Interviewer: The target is an RNA polymerase sigma-70 factor (ECF subfamily) from Chitinophaga.

Target sequence: MAKIMCVDLPEQEKEKIFKSLFELFNSRLLLFAESMLSANEEAADLVQEAFVALWQRMDSFDNLQAIKVFLYLTVKNKCLNIFKHEKVVRRFTDGYMPEPEDKHIMARLIEAEVLGEVQQALTKLPAGCRNVLHLSYFEGLRNNEIADRLNISINTVKTQKARALRLMRDLLKKQPFHFLFFFGNIF

Starting minibinder: MSREKREKRRLRNLVYIGMGLVYSDDPEEIIDLLLDADDVDDDDEEAEEEVDEELEEVFEDALEVVL

Here is the predicted structure of the unmutated complex.
Amino acid sequence: MAKIMCVDLPEQEKEKIFKSLFELFNSRLLLFAESMLSANEEAADLVQEAFVALWQRMDSFDNLQAIKVFLYLTVKNKCLNIFKHEKVVRRFTDGYMPEPEDKHIMARLIEAEVLGEVQQALTKLPAGCRNVLHLSYFEGLRNNEIADRLNISINTVKTQKARALRLMRDLLKKQPFHFLFFFGNIF
Amino acid sequence: MSREKREKRRLRNLVYIGMGLVYSDDPEEIIDLLLDADDVDDDDEEAEEEVDEELEEVFEDALEVVL
């Protein structure tokens, strides 16, 4: 399962694998790039460029983890080049703009992977508690607004939030985040 | 607080909760913290700020375990 044999594949099979990789990683990489660049419009372009680079080099990868590392490393380096270019073109005389530290970049990567896993866990929750959690955290509704929207009591909103968070804990603990191997290959 | 800033803040807090739920010694304490924060008056910016700081500390503590 972790091994991908892209060498000498038919073009249609290579295309199918690429689409699956895009579906798996695009939103995580976009979140990572946006967090590095403070959500400027260049993030989507950098992620697209990383997938173009992947397509051109798919034959050189034989497992999914190596592809994931390549994509994150490519996006990371593109983000850092923007910082370097901004520093050089800066209009200020003292031009001081410190490079992001590895710990800072690591934190942004962890944030992207965690949000992706939380969003996947949300899709597995029962609809009632999933809707309450979504309205609260993704739409920012207050408890009384959620109660009105869903035509339930405020106590039911609180109960459903607690249920959603506890179910999410159980889901996330079954699929622990595998950051250690990931960090050793990027940093 | 603008809607865009509130949405970003809450997404960041959901990340912090996700980390805390997996790596904290007491994940029920984190759930209780969040549920109590949701009962805070929306006009009480100081109480909201205190909750945000506690959640950020949870994330930083979890990050030290991972790193």

All structures and binding changes here are computed predictions, not laboratory measurements. What does Leu67Arg do at the binder's tail?

Designer: It is predicted to weaken binding. Leucine rests against the target's Met106 and Phe183, whereas arginine only grazes its Lys103. A charged side chain seems a poor substitute on that greasy patch, so the starting design remains the baseline.

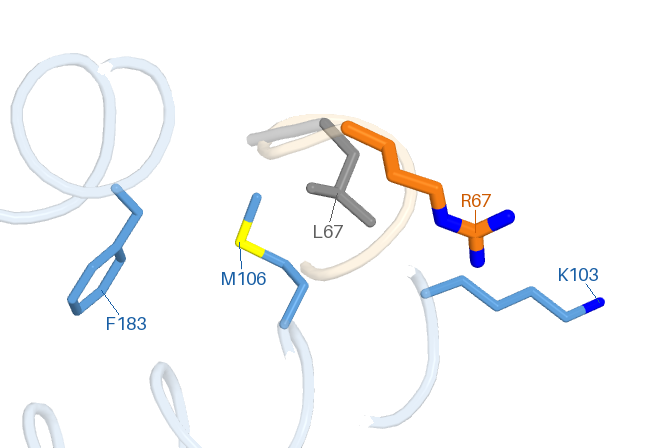
Leu67Arg, with the old side chain gray, the new one orange, and target Lys103, Met106 and Phe183 blue. Throughout, dashed lines are the polar contacts of just the one model drawn; only those that persist from model to model count as bonds in the text.

Interviewer: And Leu67Phe, at the same position?

Designer: This mutant is also a poorer predicted binder. The ring keeps the contact with target Phe183 but loses Met106. Hydrophobicity alone is apparently not enough, and leucine's branched shape may be what lets it reach both. Leu67 stays.

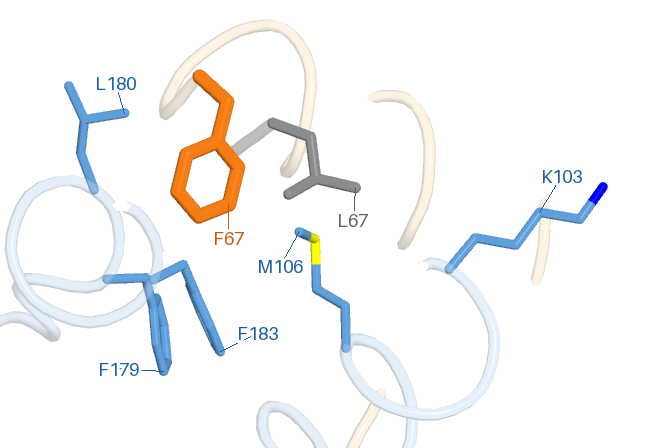
Leu67Phe, with target Met106, Phe179 and Phe183.

Interviewer: What about Val15Ile, in the first helix?

Designer: Predicted affinity rises. Isoleucine meets the same target residues as valine, Glu111, Val114 and Leu115, and its extra carbon may fill the space more snugly. Elsewhere, binder Arg3 and Asp43 gain salt bridges to target Glu139 and Arg142, respectively. This becomes the baseline.

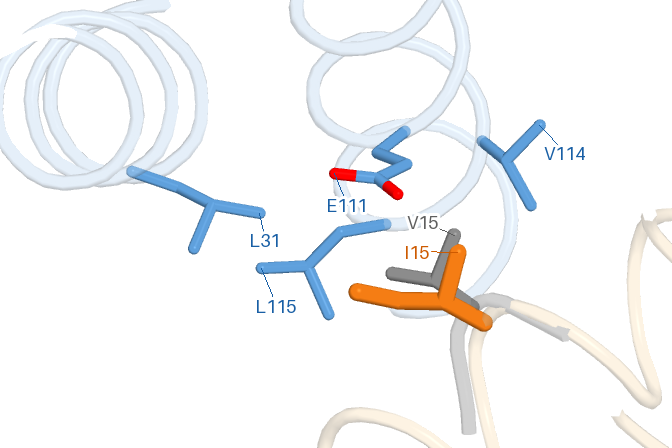
Val15Ile, with target Glu111, Val114 and Leu115.

Interviewer: How does Tyr23Phe in the first helix fare with Leu63Phe in the third?

Designer: The pair is predicted to be very damaging. Tyr23 lies against target Phe177 and hydrogen-bonds to its backbone; phenylalanine, lacking the hydroxyl, sits against target Phe179 instead. Leu63 covers the target's Ala107 and Ile110, while its bulkier replacement finds no lasting partner. Either loss could be responsible, and neither swap is kept.

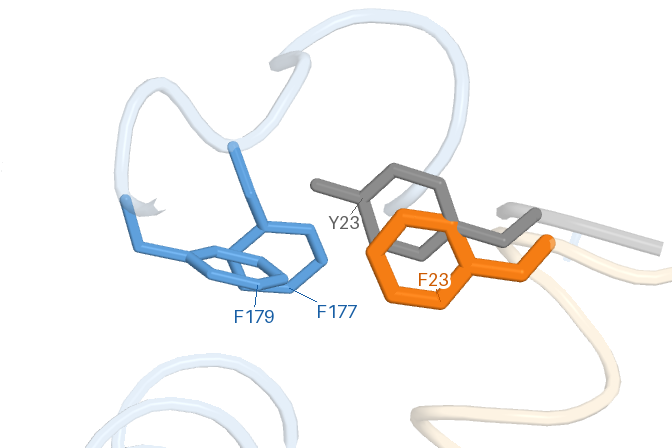
Tyr23Phe, with target Phe177 and Phe179.

Interviewer: What happens with Leu11Ser and Phe59Asn, in those same two helices?

Designer: Predicted affinity falls sharply. In the baseline, Leu11 contacts target Phe138 and Phe59 leans on target Glu111. The mutant cannot be placed reliably on the target, so its contacts are unknown. Trading two large hydrophobic side chains for small polar ones probably removes important packing. Both swaps are dropped.

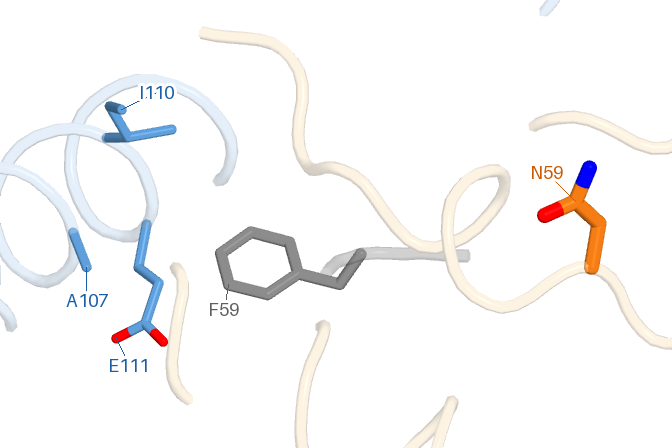
Phe59Asn, with the mutant laid onto the earlier design's pose beside target Ala107, Ile110 and Glu111.

Interviewer: And Arg6Gln, early in the first helix?

Designer: It is predicted to weaken binding greatly. Although Arg6 lies against the target's like-charged Arg142, it also hydrogen-bonds to the backbone of target Gly140 and forms a salt bridge with Glu145. The shorter, neutral glutamine holds none of these, and binder Arg3 loses its grip on target Glu139 and Leu141. Arginine's contacts seem to outweigh any repulsion, so it stays.

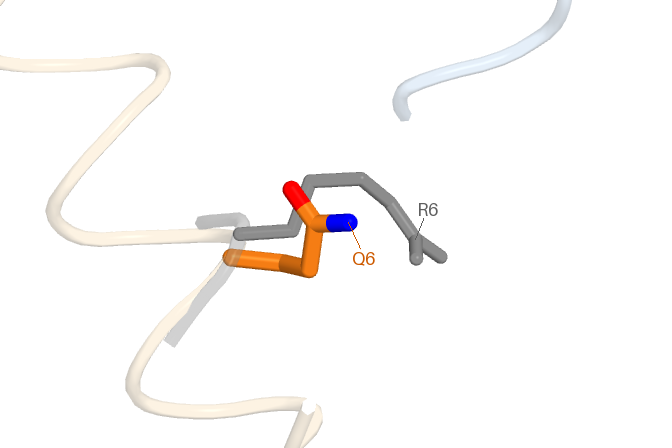
Arg6Gln, with the old binder laid onto the new pose and no target residue close enough to draw.

Interviewer: What of Gly18Ala in the first helix, with Ile31Leu in the second?

Designer: Together they are predicted to be advantageous. Ala18, like glycine, only skims the target's Val114, Val118, Leu172 and Phe177, though alanine generally steadies a helix. Leu31 keeps target Leu165 and shifts from Arg166 to Arg169, while binder Asp38 gains a hydrogen bond to target Asn143. The credit cannot be divided, and both swaps enter the baseline.

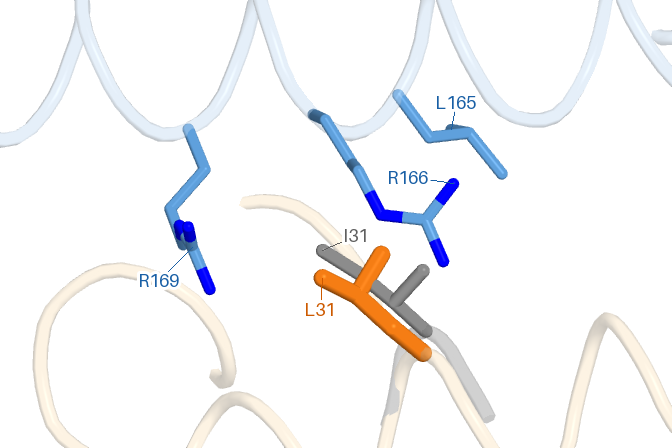
Ile31Leu, with target Leu165, Arg166 and Arg169.

Interviewer: How about Leu34Ala in the second helix, with Glu48Ile in the third?

Designer: This mutant is a better predicted binder. The local contacts don't explain why: position 34 only brushes target Tyr137 and Leu165 before and after, and position 48 has no consistent partner. The binder may settle differently, since its Leu21 gains packing with target Leu165 and a backbone hydrogen bond to Arg169, and its Glu28 regains a salt bridge to target Arg166. Both swaps carry forward.

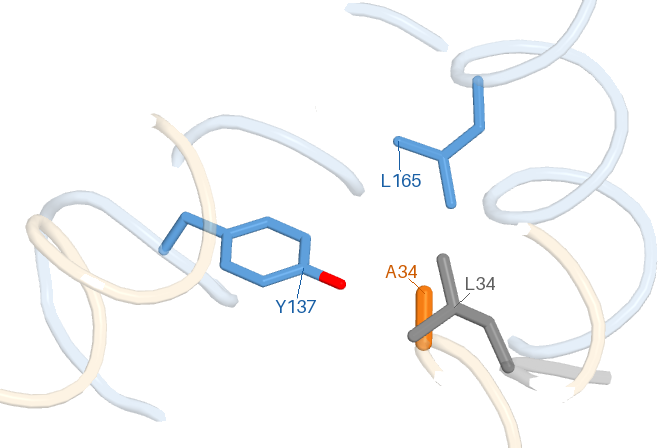
Leu34Ala, with target Tyr137 and Leu165.

Interviewer: What does Glu7Val do in the first helix?

Designer: It is predicted to be tolerated, with no clear gain. Glutamate lies against target Glu139, and valine reaches Phe138 as well. Binder Leu11 and Val22 lose contact with target Leu115 and Phe177, respectively, which may offset that. The baseline stands.

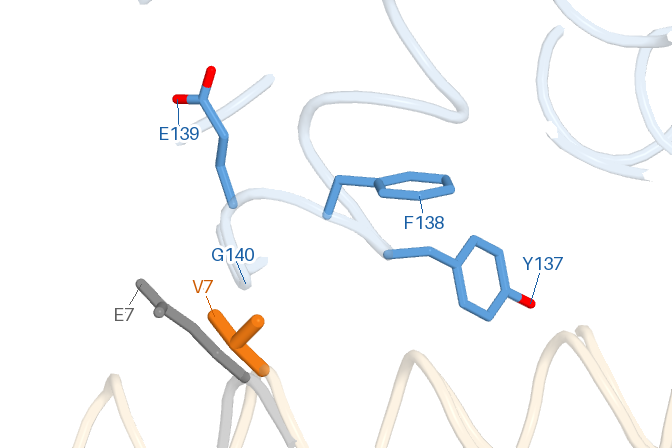
Glu7Val, with target Tyr137, Phe138, Glu139 and Gly140.

Interviewer: And Leu11Ile, together with Val66Ile at the end of the third helix?

Designer: Predicted affinity is about the same. Ile11 preserves leucine's contacts with target Leu115 and Phe138. Ile66 keeps valine's contact with target Phe179 and adds Ile110. Both sites appear to accept a similar aliphatic side chain, but neither swap is adopted.

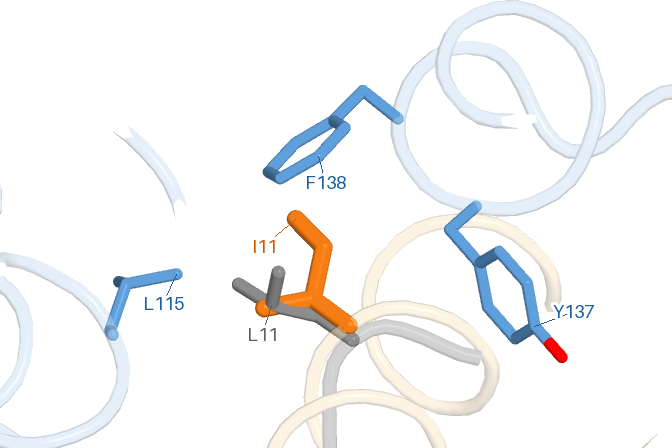
Leu11Ile, with target Leu115, Tyr137 and Phe138.

Interviewer: What about Tyr16Arg, in the first helix?

Designer: Predicted binding hardly moves. Tyrosine rests on target Glu111 and hydrogen-bonds to it. Arginine makes a salt bridge there instead, but also approaches the target's positive Arg108, so attraction and repulsion may cancel. Tyr16 stays.

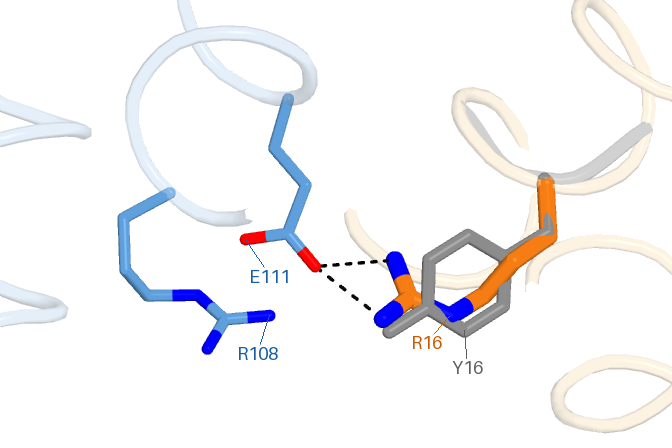
Tyr16Arg, with target Arg108 and Glu111.

Interviewer: How does Glu7Arg fare with Leu31Ile?

Designer: The pair is predicted to be neutral. Arg7 adds target Phe138 to the existing Glu139 contact. Restoring isoleucine at 31 keeps target Leu165 and Arg166 and picks up Ala162, which binder Leu35 gives up. Packing there looks redistributed more than improved, and the baseline is unchanged.

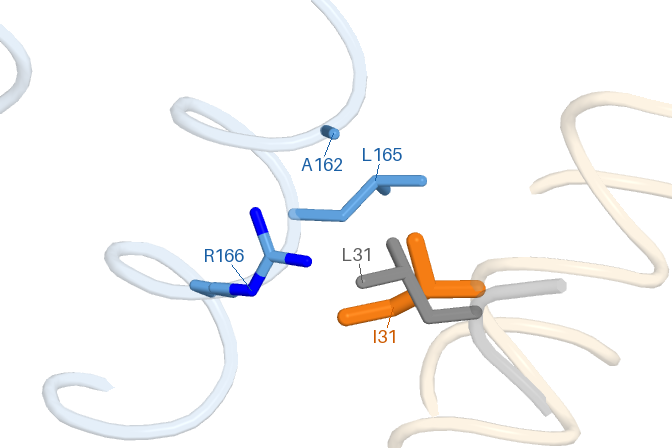
Leu31Ile, with target Ala162, Leu165 and Arg166.

Interviewer: What about Ile17Val in the first helix, with Asp42Glu in the loop after the second?

Designer: Predicted affinity is far lower. In the baseline, Ile17 sits against target Tyr137, and Asp42 forms a salt bridge with target Arg142. No trustworthy bound arrangement emerges for the mutant. Shortening one side chain could loosen packing, and lengthening the other could misplace a charge, but the effects cannot be separated. Neither is kept.

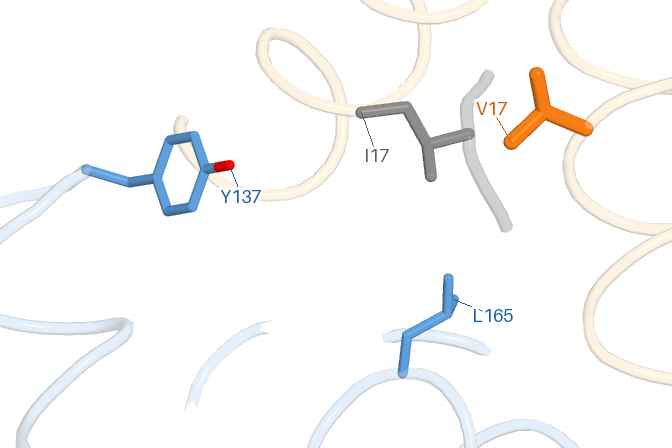
Ile17Val, with target Tyr137 and Leu165.

Interviewer: And Ile17Trp alone?

Designer: It is predicted to be damaging. Despite its size, tryptophan makes only glancing contact with target Tyr137, where isoleucine nestles against the ring. The site seems to depend on shape more than bulk, so Ile17 remains.

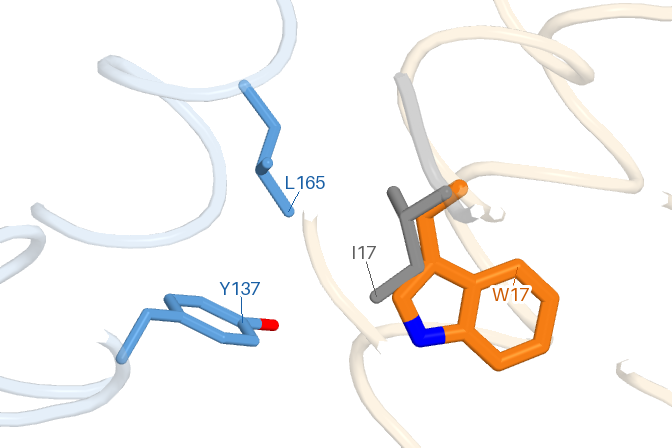
Ile17Trp, with target Tyr137 and Leu165.

Interviewer: What happens when Glu7Arg comes with Leu35Tyr, in the second helix?

Designer: Predicted affinity stays roughly level. Arg7 again touches target Phe138 and Glu139, while Tyr35 retains target Ala162 but loses leucine's contact with Lys161. Elsewhere, binder Met19 gains target Phe177, and binder Glu28 loses its salt bridge to target Arg166. Such exchanges may balance out, and the baseline holds.

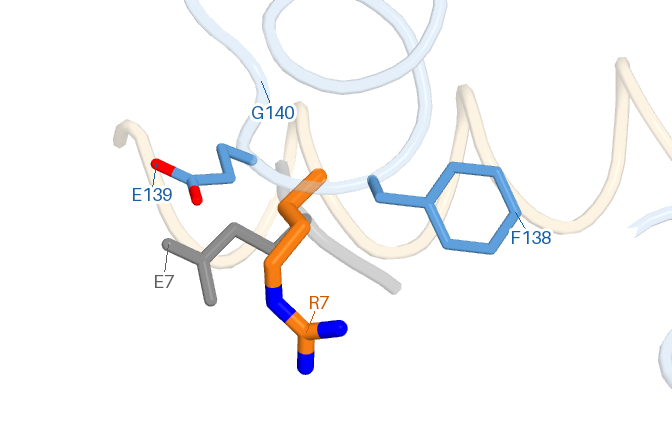
Glu7Arg, with target Phe138, Glu139 and Gly140.

Interviewer: How about Leu21Trp, late in the first helix?

Designer: It is predicted to be tolerated, without benefit. Leucine contacts target Leu165 and Arg169; tryptophan adds Met168 and Leu172, plus a hydrogen bond between its backbone and that of target Lys174. However, binder Ile17, Glu28 and Leu35 lose contacts with target Tyr137, Arg166 and Lys161, respectively. Making room for the ring may cost what it gains, so Leu21 stays.

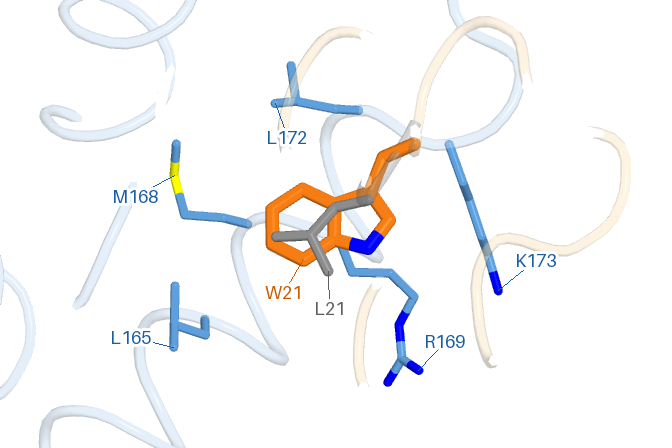
Leu21Trp, with target Leu165, Met168, Arg169 and Leu172.

Interviewer: And Glu7Ile with Leu31Ile?

Designer: There is little change in predicted binding. Ile7 touches target Glu139, as glutamate does. Ile31 keeps target Leu165 and Arg166 and again takes over Ala162 from binder Leu35, suggesting that either isomer serves at 31. Neither swap carries forward.

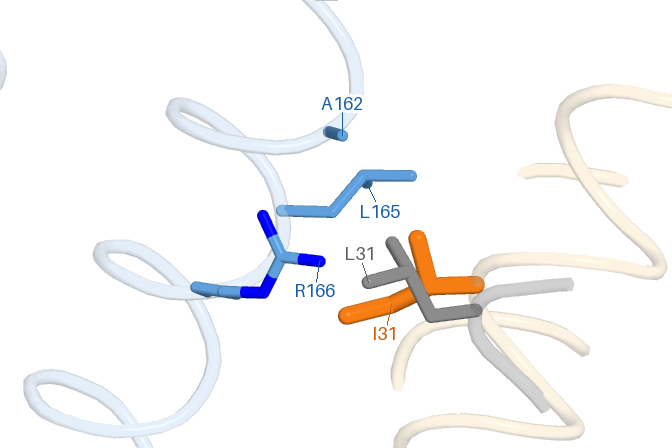
Leu31Ile, beside target Ala162, Leu165 and Arg166.

Interviewer: What does Glu7Arg do by itself?

Designer: Predicted affinity is essentially unchanged. Reversing the charge beside target Glu139 might look attractive, but arginine only lies against it and Phe138, with no salt bridge appearing. This position seems largely indifferent to charge, and Glu7 stays.

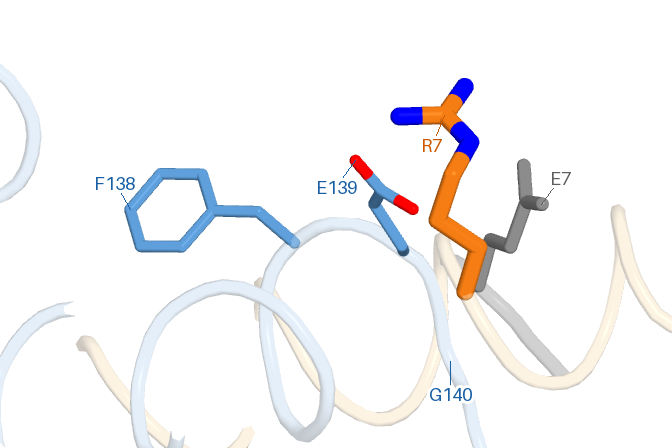
Glu7Arg, beside target Phe138, Glu139 and Gly140.

Interviewer: Which design comes out best overall?

Designer: The baseline carrying Val15Ile, Gly18Ala, Ile31Leu, Leu34Ala and Glu48Ile. It is a far better predicted binder than the start, and its interface is modelled with confidence.

Its sequence: MSREKREKRRLRNLIYIAMGLVYSDDPEEILDLALDADDVDDDDEEAIEEVDEELEEVFEDALEVVL

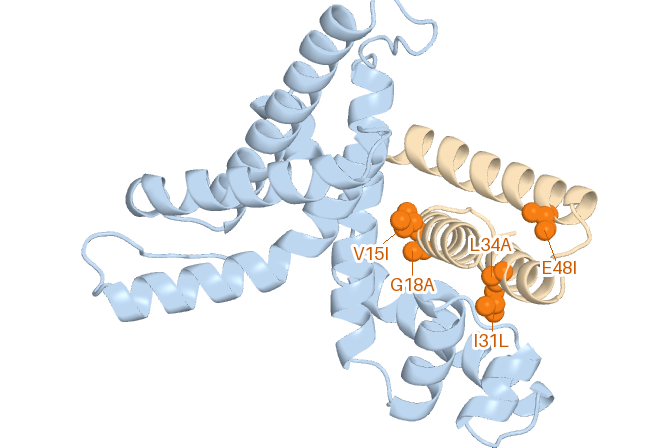
The whole final complex, with the target pale blue, the binder pale orange and the side chains that differ from the start as orange spheres.

Interviewer: So what does this target want from a binder?

Designer: The predictions favor a closely fitted hydrophobic face with charged partners around it. On the binder's first helix, Leu11, Leu14, Ile15, Ile17 and Met19 cover the target's Ile110, Val114, Leu115, Val118, Tyr137 and Phe138. Isoleucine is preferred to valine at 15, the only gain traced to a single swap. Further along, binder Leu21, Val22 and Tyr23 extend that face to target Leu165, Leu172 and Phe177.

On the second helix, leucine or isoleucine suits position 31, while binder Glu28, Asp38 and Asp39 supply negative charges for target Arg166, Lys161 and Lys158. Binder Asp42 pairs with target Arg142, and the long arginines at binder positions 6 and 10 reach the target's backbone. From the third helix to the tail, hydrophobic side chains at 59, 63, 66 and 67 complete the interface, with leucine favored over arginine or phenylalanine at 67.

The predictions argue against glutamine at 6 and tryptophan at 17, and against three pairs: small polar residues at 11 and 59, phenylalanines at 23 and 63, and the seemingly mild Ile17Val with Asp42Glu. Binder positions 7, 16 and 21 allow some variation, but extra bulk or a new charge there brings no predicted advantage.